The target is a MoaD/ThiS family protein from Alphaproteobacteria.

Target sequence: MVEVTLWGSLAALAGGKSKVEIEAKDIRELFRKLAEQYPGLEPLIEKGIAVAIDGTIYRDTWSKELPQGAEIFLLPRLAGG

Starting antibody Fv, with heavy (HC) and light (LC) chains each numbered sequentially: VH: QVQLQESGPGLVKPSETLSLTCTVSGFSVSSYYLHWVRQAPGKGLEWLGVILNKGLALYNTPFTSRLTISVDTSKNQFSLKLSSVTAADTAVYYCARYDGGVIDHWGQGTLVTVSS VL: EIVLTQSPDFQSVTPKEKVTITCRASQSIDIFLHWYQQKPDQSPKLLIKHASELMSGIPSRFSGSGSGTDFTLTINSLEAEDAATYYCQQDYGSYFTFGQGTKLEIK

Structure prediction before any mutation:
């Protein structure tokens, strides 16, 4: 069980919750379960959500494991420029 | 009463570091996401970044190499450092609080002039 | 980067007229568009959040509409105190952006 914080528009699309608890071992499972529970998140997941784990940002590394007790932020598309 | 107040030197020399502090009252810096926004004279608003927690800040892309935003919970303050400044960094700097999905409380702003 | 383009940049208006300001996003931002008013030498003030939700204490002559890429701020009967610069802002992405601003002046 990990707690994730939803930044920006993600909270509104998750029923207004800025923090959610999900049972997931890695980013792939996290995204699958979030899309199942909050279908409004699926388009943003497809466009790309970055995951900050204890301050380190992972963009396209869906196999990355989610450590117990880690501080996890979901960041919508980090488009530069 | 929620209040934010920017402070720091009004004049900074080119190539030096611009350093500002935002002192807040009516809330704890640890309980809200806090932003810096600036506005060059006669120009529009430019978002600089936000501090999400002690170890994570998001910086607007042009500033990623020069900008640091940090928080001091013991003083109930957060701060901005912008290195290697030029005249293009002359602006009014605002600190602001993110609450309820929007930025709805702003400081009064402080003018920083970059000049030799 | 999500670019917000406002139109017009400047408008000289007569009191009691209806004023329309537009904001166009470079990609869909759903309803995640907010409007601010900034009077000379003042900090910005939030008027409308999430495209159409009027903030408490803001006069009902202000309204917002739109979703996706095209958004509108409307002032139905302009008052002299509404002379200001208006900015749209998005928080759909992780990095926030502002439109370039629309300045309204009284004729």
């Amino acid at each position: 069980m990990v707690e994730v914080t939803l930044w920006g528009s993600l909270a509104a699309l998750a029923g207004g919750k800025s923090k959610v608890e999900i049972e997931a071992k890695d980013i792939r499972e996290l995204f699958r379960k979030l899309a199942e529970q909050y279908p409004g998140l699926e388009p943003l997941i497809e466009k790309g959500i970055a995951v900050a784990i204890d301050g380190t940002i992972y963009r396209d590394t869906w196999s990355k494991e989610l450590p117990q007790g880690a501080e996890i932020f979901l960041l919508p598309r980090l488009a530069g420029g | 009463q929620v209040q934010l107040q920017e402070s720091g030197p009004g004049l900074v020399k080119p190539s030096e570091t611009l350093s500002l502090t935002c002192t807040v009252s009516g809330f704890s810096v640890s309980s809200y996401y806090l932003h810096w926004v600036r506005q060059a004279p006669g120009k529009g608003l430019e978002w600089l970044g936000v501090i999400l927690n002690k170890g994570l800040a998001l910086y607007n892309t042009p500033f990623t190499s020069r900008l640091t935003i940090s928080v001091d919970t013991s003083k109930n303050q957060f701060s901005l450092k912008l290195s290697s400044v030029t005249a293009a960094d002359t602006a009014v700097y605002y600190c602001a609080r993110y609450d309820g999905g929007v930025i709805d409380h702003w400081g009064q702003g402080t003018l920083v002039t970059v000049s030799s | 980067e999500i670019v917000l383009t406002q139109s017009p940049d400047f408008q000289s208006v007569t009191p009691k007229e209806k004023v329309t300001i537009t904001c166009r996003a470079s990609q869909s931002i759903d309803i995640f568009l907010h409007w601010y008013q900034q009077k000379p030498d003042q900090s910005p003030k939030l008027l409308i959040k999430h495209a159409s939700e009027l903030m408490s204490g803001i006069p009902s002559r202000f309204s917002g509409s739109g979703s996706g890429t095209d958004f509108t701020l409307t002032i139905n009967s302009l008052e002299a105190e509404d002379a200001a610069t208006y900015y749209c802002q998005q928080d759909y992405g992780s990095y926030f952006t502002f439109g370039q601003g629309t300045k309204l002046e009284i004729k």

Every structure and outcome described here is a computational prediction, and none has been measured.

## Round 1

HC H35L, HC L52G and LC Y92W are introduced together. In the starting design, HC H35 (CDR-H1) rests against target W7, HC L52 (CDR-H2) meets target L75, and LC Y92 (CDR-L3) grazes target S9, K47 and P76. The variant ranks far lower and is set aside. It has no reliably predicted binding mode. Removing the leucine side chain could leave a cavity, but the effects of the mutations cannot be separated.

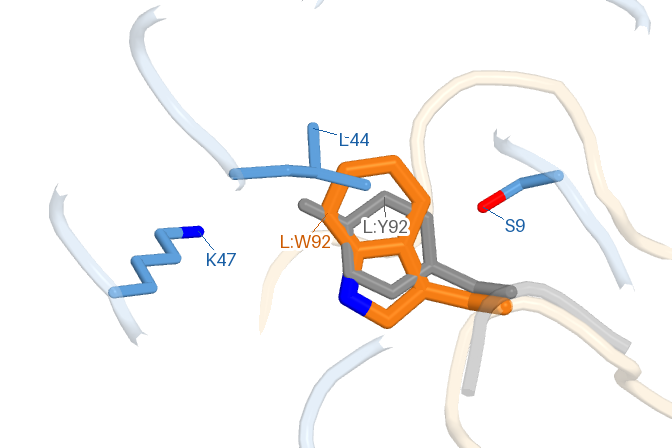
LC Y92W overlaid on the parent pose near target S9, L44 and K47, with the old side chain gray, the new one orange and target residues blue. Each close-up shows one of several predicted models, with close polar atoms joined by dashes; some don't hold up in repeat predictions, and the text doesn't count them.

## Round 2

HC L58I alters a CDR-H2 leucine that lies against target L75. It scores below the parent sequence, which is retained. No dependable complex is predicted. Since hydrophobicity is conserved, the position may be sensitive to where the side chain branches.

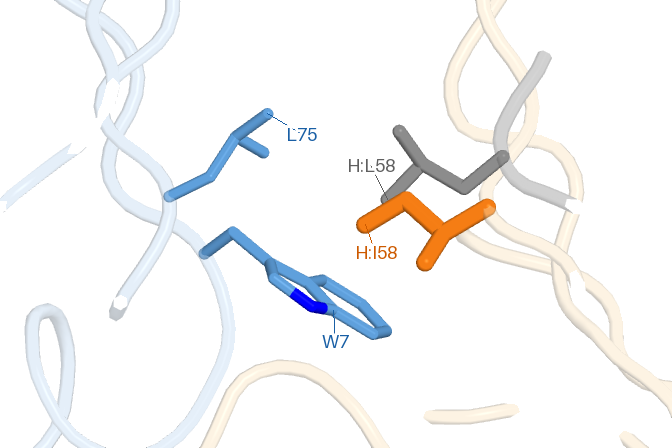
HC L58I with target W7 and L75.

## Round 3

HC L58I returns alongside HC L52I and LC D91M. Both leucines contact target L75, while LC D91 in CDR-L3 lightly touches target G8 and S9. The combination is a predicted loss and is dropped. Its placement on the target is uncertain. HC L58I is unfavorable alone and may account for the result.

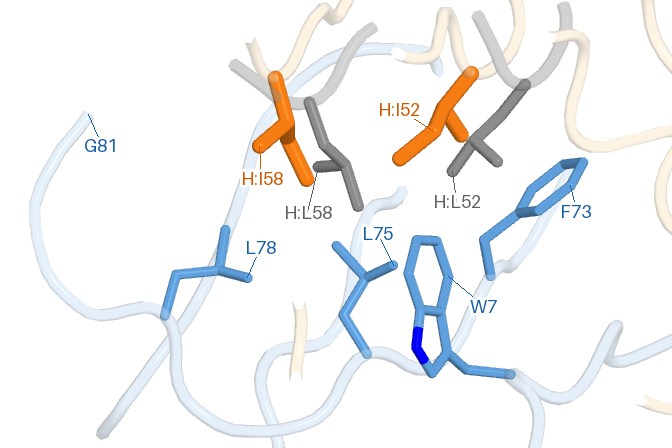
HC L52I and L58I with target W7, F73, L75 and L78.

## Round 4

HC G55N adds a side chain at a CDR-H2 position with no consistent target contact. The variant comes out ahead in the prediction and becomes the parent sequence. The asparagine only brushes target G55 and E71. Elsewhere, LC Q27 gains a hydrogen bond to target R77, LC F32 reaches target L13, and LC S94 forms a main-chain hydrogen bond with target P76. The benefit may therefore come from a subtle reseating of the whole Fv.

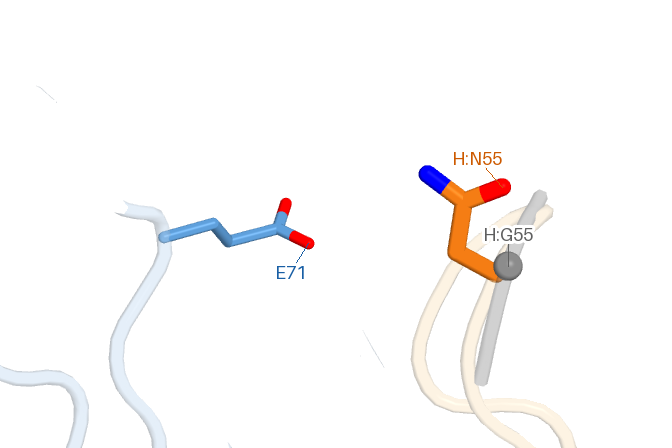
HC G55N with target E71.

## Round 5

LC Y95V shortens a CDR-L3 residue that covers target L78 and A79. It underperforms in silico, so tyrosine stays. Valine keeps only a marginal contact with target A79, and a main-chain hydrogen bond between LC S94 and target R77 disappears. The ring probably supplies the reach needed to hold the target's C-terminal tail.

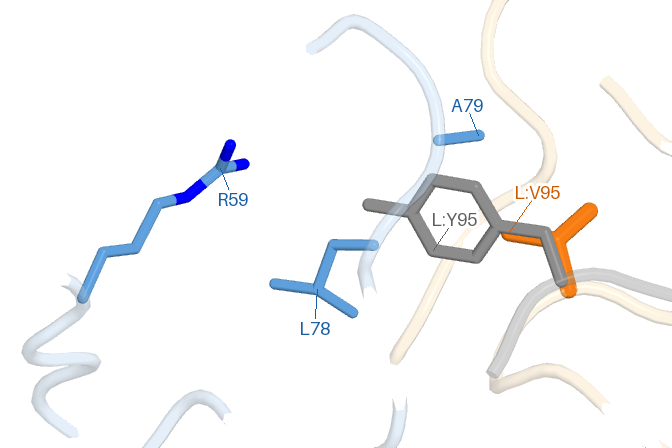
LC Y95V with target R59, L78 and A79.

## Round 6

LC D91N neutralizes an aspartate that sits just within reach of target S9. This is a predicted gain and is carried forward. LC N91 makes a backbone-to-backbone hydrogen bond with target S9, while LC S94 picks up target L75 and loses its main-chain bond to target R77. Because the new bond uses backbone atoms, removing the charge plausibly helps indirectly, by letting CDR-L3 settle against the target.

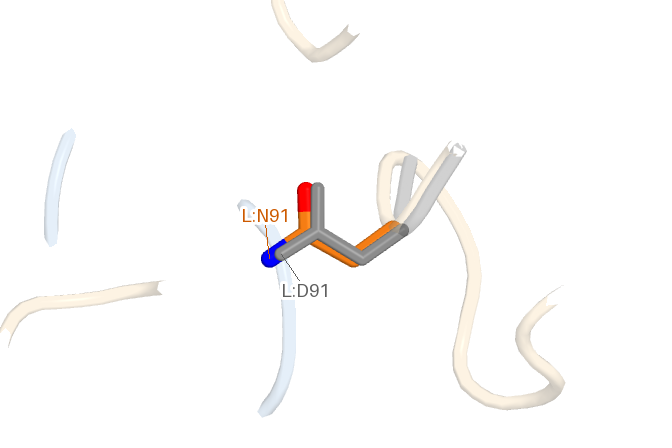
LC D91N, with no target residue near enough to be drawn.

## Round 7

HC Y33W enlarges a CDR-H1 ring that contacts target W7 and F73. The variant ranks lower than the parent sequence and is not kept. Tryptophan retains both partners and adds target T5, but LC Q27 loses its bond to target R77 and LC S94 leaves target L75. The bulkier ring may shift the Fv at the light chain's expense.

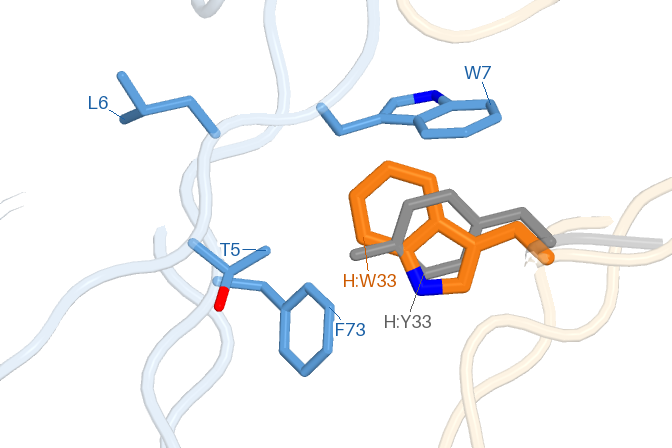
HC Y33W with target T5, W7 and F73.

## Round 8

HC L52Y, N55Q and L56P all fall in CDR-H2. In the parent sequence, HC L52 lies against target W7 and F73, HC N55 skims target G55 and E71, and HC L56 covers target A52, I57 and F73. The predicted loss is large, and the set is discarded. No reliable pose emerges. Crowding by tyrosine and backbone strain from proline are both possible, though neither is tested alone.

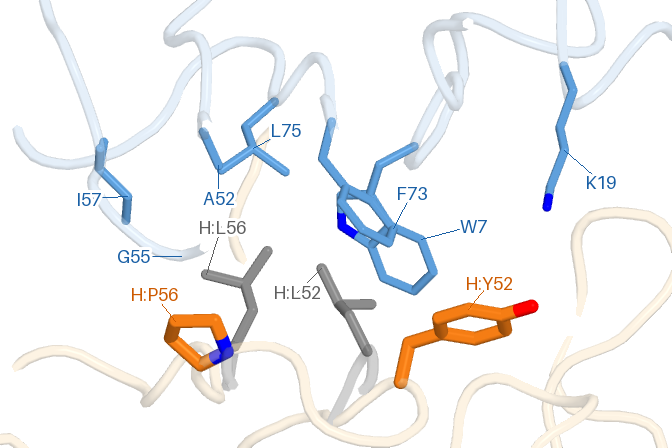
HC L52Y and L56P overlaid on the parent pose near target W7, A52, I57 and F73.

## Round 9

HC L56V trims the leucine that spans target A52, I57 and F73. It scores far below the parent sequence, and leucine is kept. Valine touches target A52 and G55 but misses I57 and F73. Light-chain contacts with target L75, P76 and R77 are also lost. Leucine's extra length appears necessary to fill this hydrophobic patch and steady the wider interface.

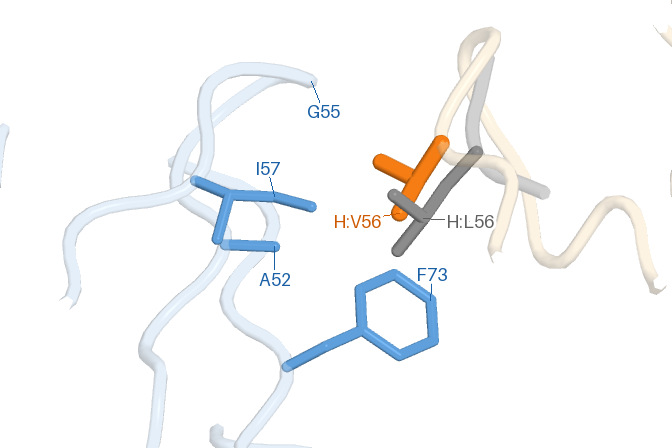
HC L56V with target A52, G55, I57 and F73.

## Round 10

LC Q27L replaces the CDR-L1 glutamine that hydrogen bonds to target R77. The variant outperforms the parent sequence in silico and takes its place. Leucine now lies against the same arginine. An exposed hydrogen bond competes with water, so nonpolar contact, perhaps along the arginine's aliphatic stem, may be worth more here.

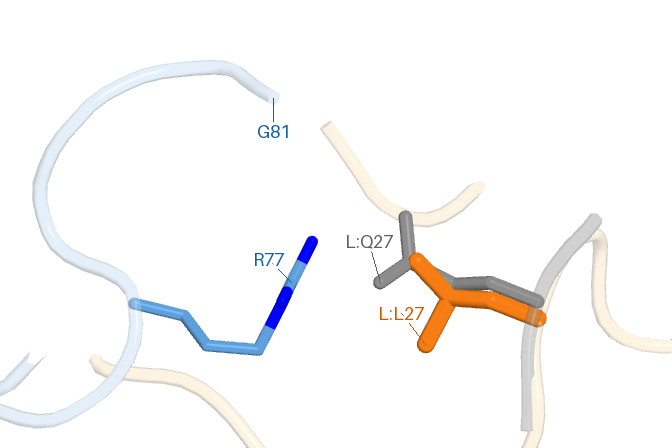
LC Q27L with target R77 and G81.

## Round 11

HC V50F is combined with LC L27E and LC Y92W. HC V50 (CDR-H2) contacts target W7, and LC L27 contacts target R77. LC Y92 meets target L44 and R77, and its backbone hydrogen bonds to target S9. The variant comes out far behind in the prediction and is dropped. Its binding mode is unresolved. Phenylalanine could crowd target W7, and LC Y92W also features in the large loss of round 1, but neither is isolated.

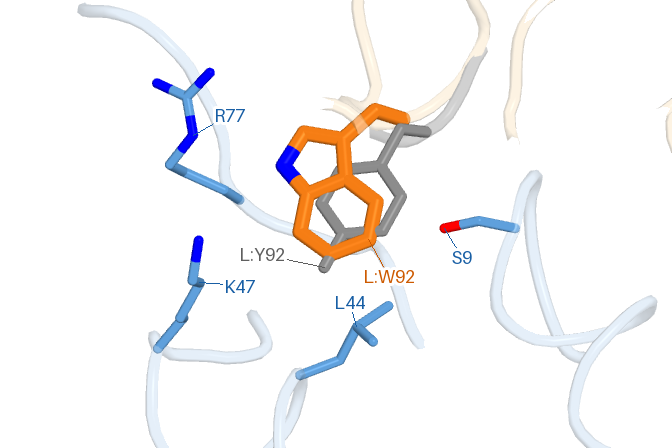
LC Y92W with target S9, L44, K47 and R77.

## Round 12

LC Y92L places an aliphatic side chain where tyrosine engages target S9, L44 and R77. The two designs rank about level, and the parent sequence is unchanged. Leucine preserves the backbone bond to target S9 and the packing with L44 and R77, which suggests that the ring and hydroxyl are dispensable.

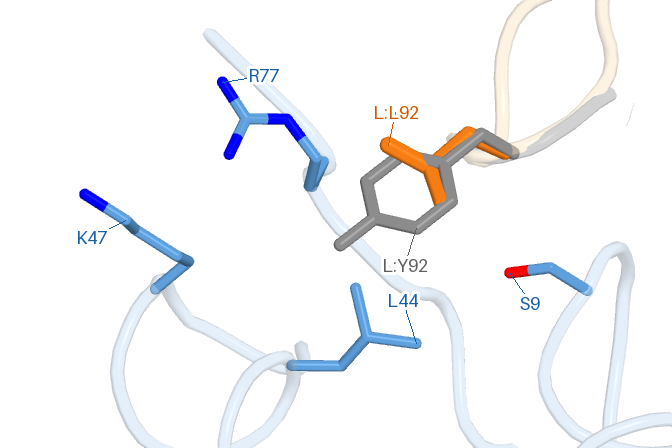
LC Y92L with target S9, L44, K47 and R77.

## Round 13

LC S94W enlarges a CDR-L3 serine that hydrogen bonds with target W7 and P76 and nestles against target L75, P76 and L78. A large predicted loss follows, so serine remains. Tryptophan additionally reaches target A50, I57 and R59, and LC E1 and Y92 gain main-chain bonds. However, the backbone-to-backbone bonds from LC 94 to target P76 and from LC N91 to target S9 vanish, HC L56 leaves target I57, and LC F32 leaves target L13. The indole seems to win its contacts by displacing more valuable ones.

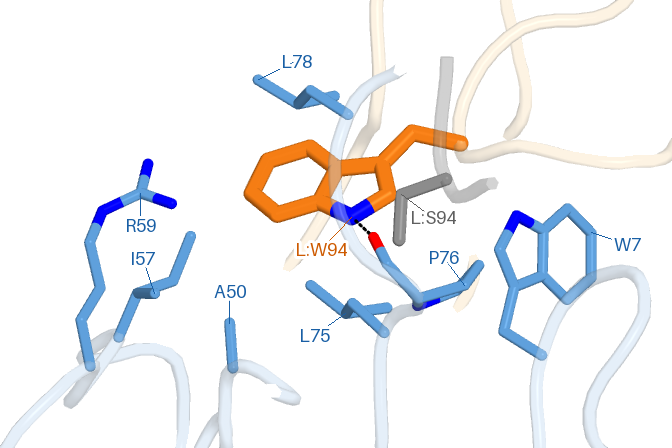
LC S94W with target W7, A50, I57, R59 and P76.

## Round 14

HC L58K substitutes lysine for the leucine that now adjoins target W7 and L75. It ranks far lower and is not retained. The Fv cannot be placed with confidence, and the likely cost is burying a charge against a nonpolar surface. Together with round 2, this suggests that both shape and hydrophobicity matter here.

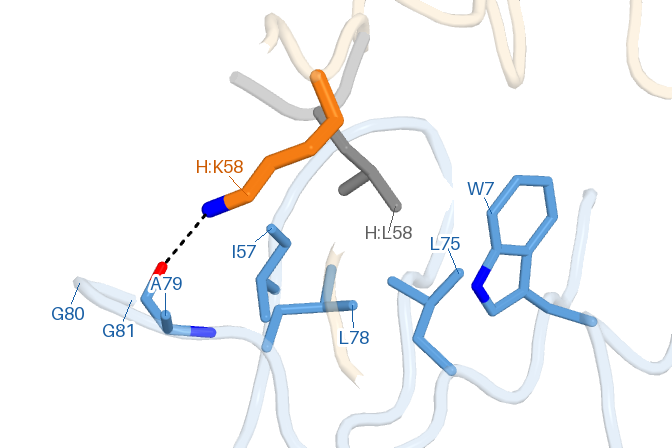
HC L58K with target W7, I57, L75 and L78.

## Round 15

HC Y33H, HC N53S and LC G93L are made together. HC Y33 contacts target W7 and F73, HC N53 (CDR-H2) hydrogen bonds to target E71, and LC G93 (CDR-L3) grazes target G8, P76 and R77. The variant scores above the parent sequence, and all three mutations are carried forward.

Histidine keeps only target W7, serine holds target E71 while adding F73, and leucine lies across target P76 and R77. LC Y92 gains a main-chain bond with target S9 but releases R77, and LC S94 releases target L75. Smaller heavy-chain residues and fuller packing on the tail may both help, although no single mutation can be credited.

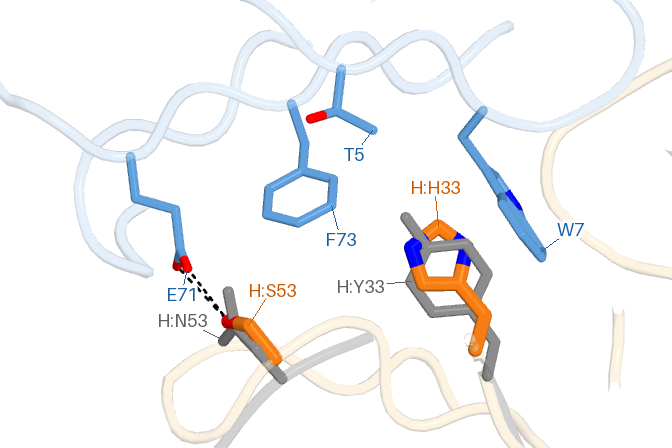
HC Y33H and N53S with target T5, W7, E71 and F73.

## Round 16

LC F32E exchanges the CDR-L1 ring covering target S9, A12 and L13 for an acid. It comes out behind in the prediction, and phenylalanine stays. Glutamate touches only target S9, and LC N91 loses its main-chain bond to that residue. A carboxylate is probably a poor match for this largely nonpolar helical surface.

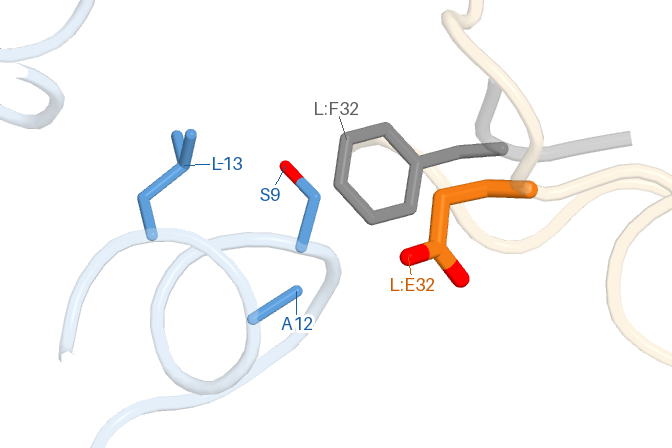
LC F32E with target S9, A12 and L13.

## Round 17

HC L52S puts a small polar residue in place of the leucine bridging target W7 and F73. The variant underperforms by a wide margin in silico and is discarded. No trustworthy pose is obtained. Lost hydrophobic packing is the likely cause, consistent with the losses seen in every combination that replaces this leucine.

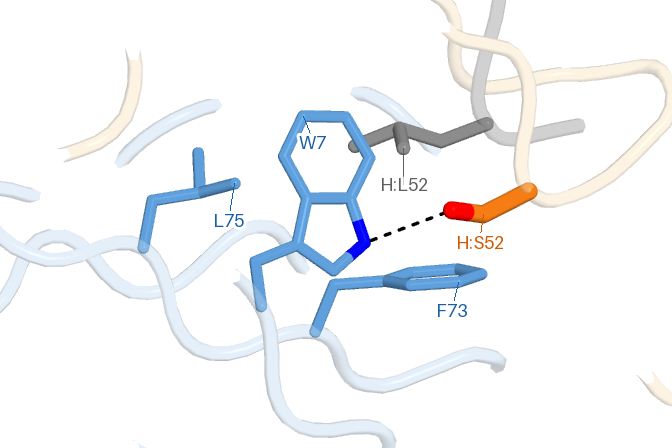
HC L52S with target W7, F73 and L75.

## Final design and predicted preferences

The best design is that of round 15, carrying HC Y33H, N53S and G55N with LC Q27L, D91N and G93L. It ranks far higher than the starting design, and its interface is predicted with confidence.

Final sequence: VH: QVQLQESGPGLVKPSETLSLTCTVSGFSVSSYHLHWVRQAPGKGLEWLGVILSKNLALYNTPFTSRLTISVDTSKNQFSLKLSSVTAADTAVYYCARYDGGVIDHWGQGTLVTVSS VL: EIVLTQSPDFQSVTPKEKVTITCRASLSIDIFLHWYQQKPDQSPKLLIKHASELMSGIPSRFSGSGSGTDFTLTINSLEAEDAATYYCQQNYLSYFTFGQGTKLEIK

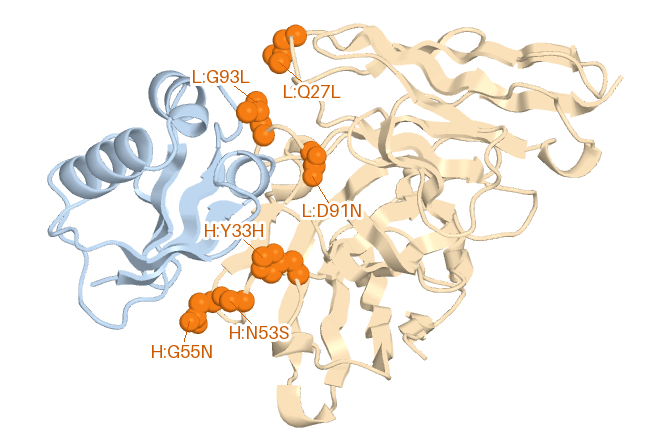
The final complex, with the target pale blue, the binder pale orange and side chains that differ from the start as orange spheres.

The predictions favor a closely fitted, mostly hydrophobic and aromatic enclosure for target W7, built from HC H33, H35, V50, L52, L58 and Y98 and LC F96. Leucines at HC 52, 56 and 58 best suit the strand surface formed by target W7, A52, I57, F73 and L75. At its edge, small polar residues at HC 53 and 55 face target E71.

On the light chain, the models prefer phenylalanine at LC 32 against target A12 and L13, and a neutral amide at LC 91, whose backbone bonds to target S9. LC 92 accepts tyrosine or leucine. The tail from target P76 to A79 is best matched by leucines at LC 27 and 93, a small hydrogen-bonding serine at LC 94 and tyrosine at LC 95.

The predictions disfavor charge at HC 58 or LC 32, shorter or beta-branched replacements for the CDR-H2 leucines and LC Y95, and tryptophan at HC 33 or LC 94, where added local contact comes with losses elsewhere in the interface.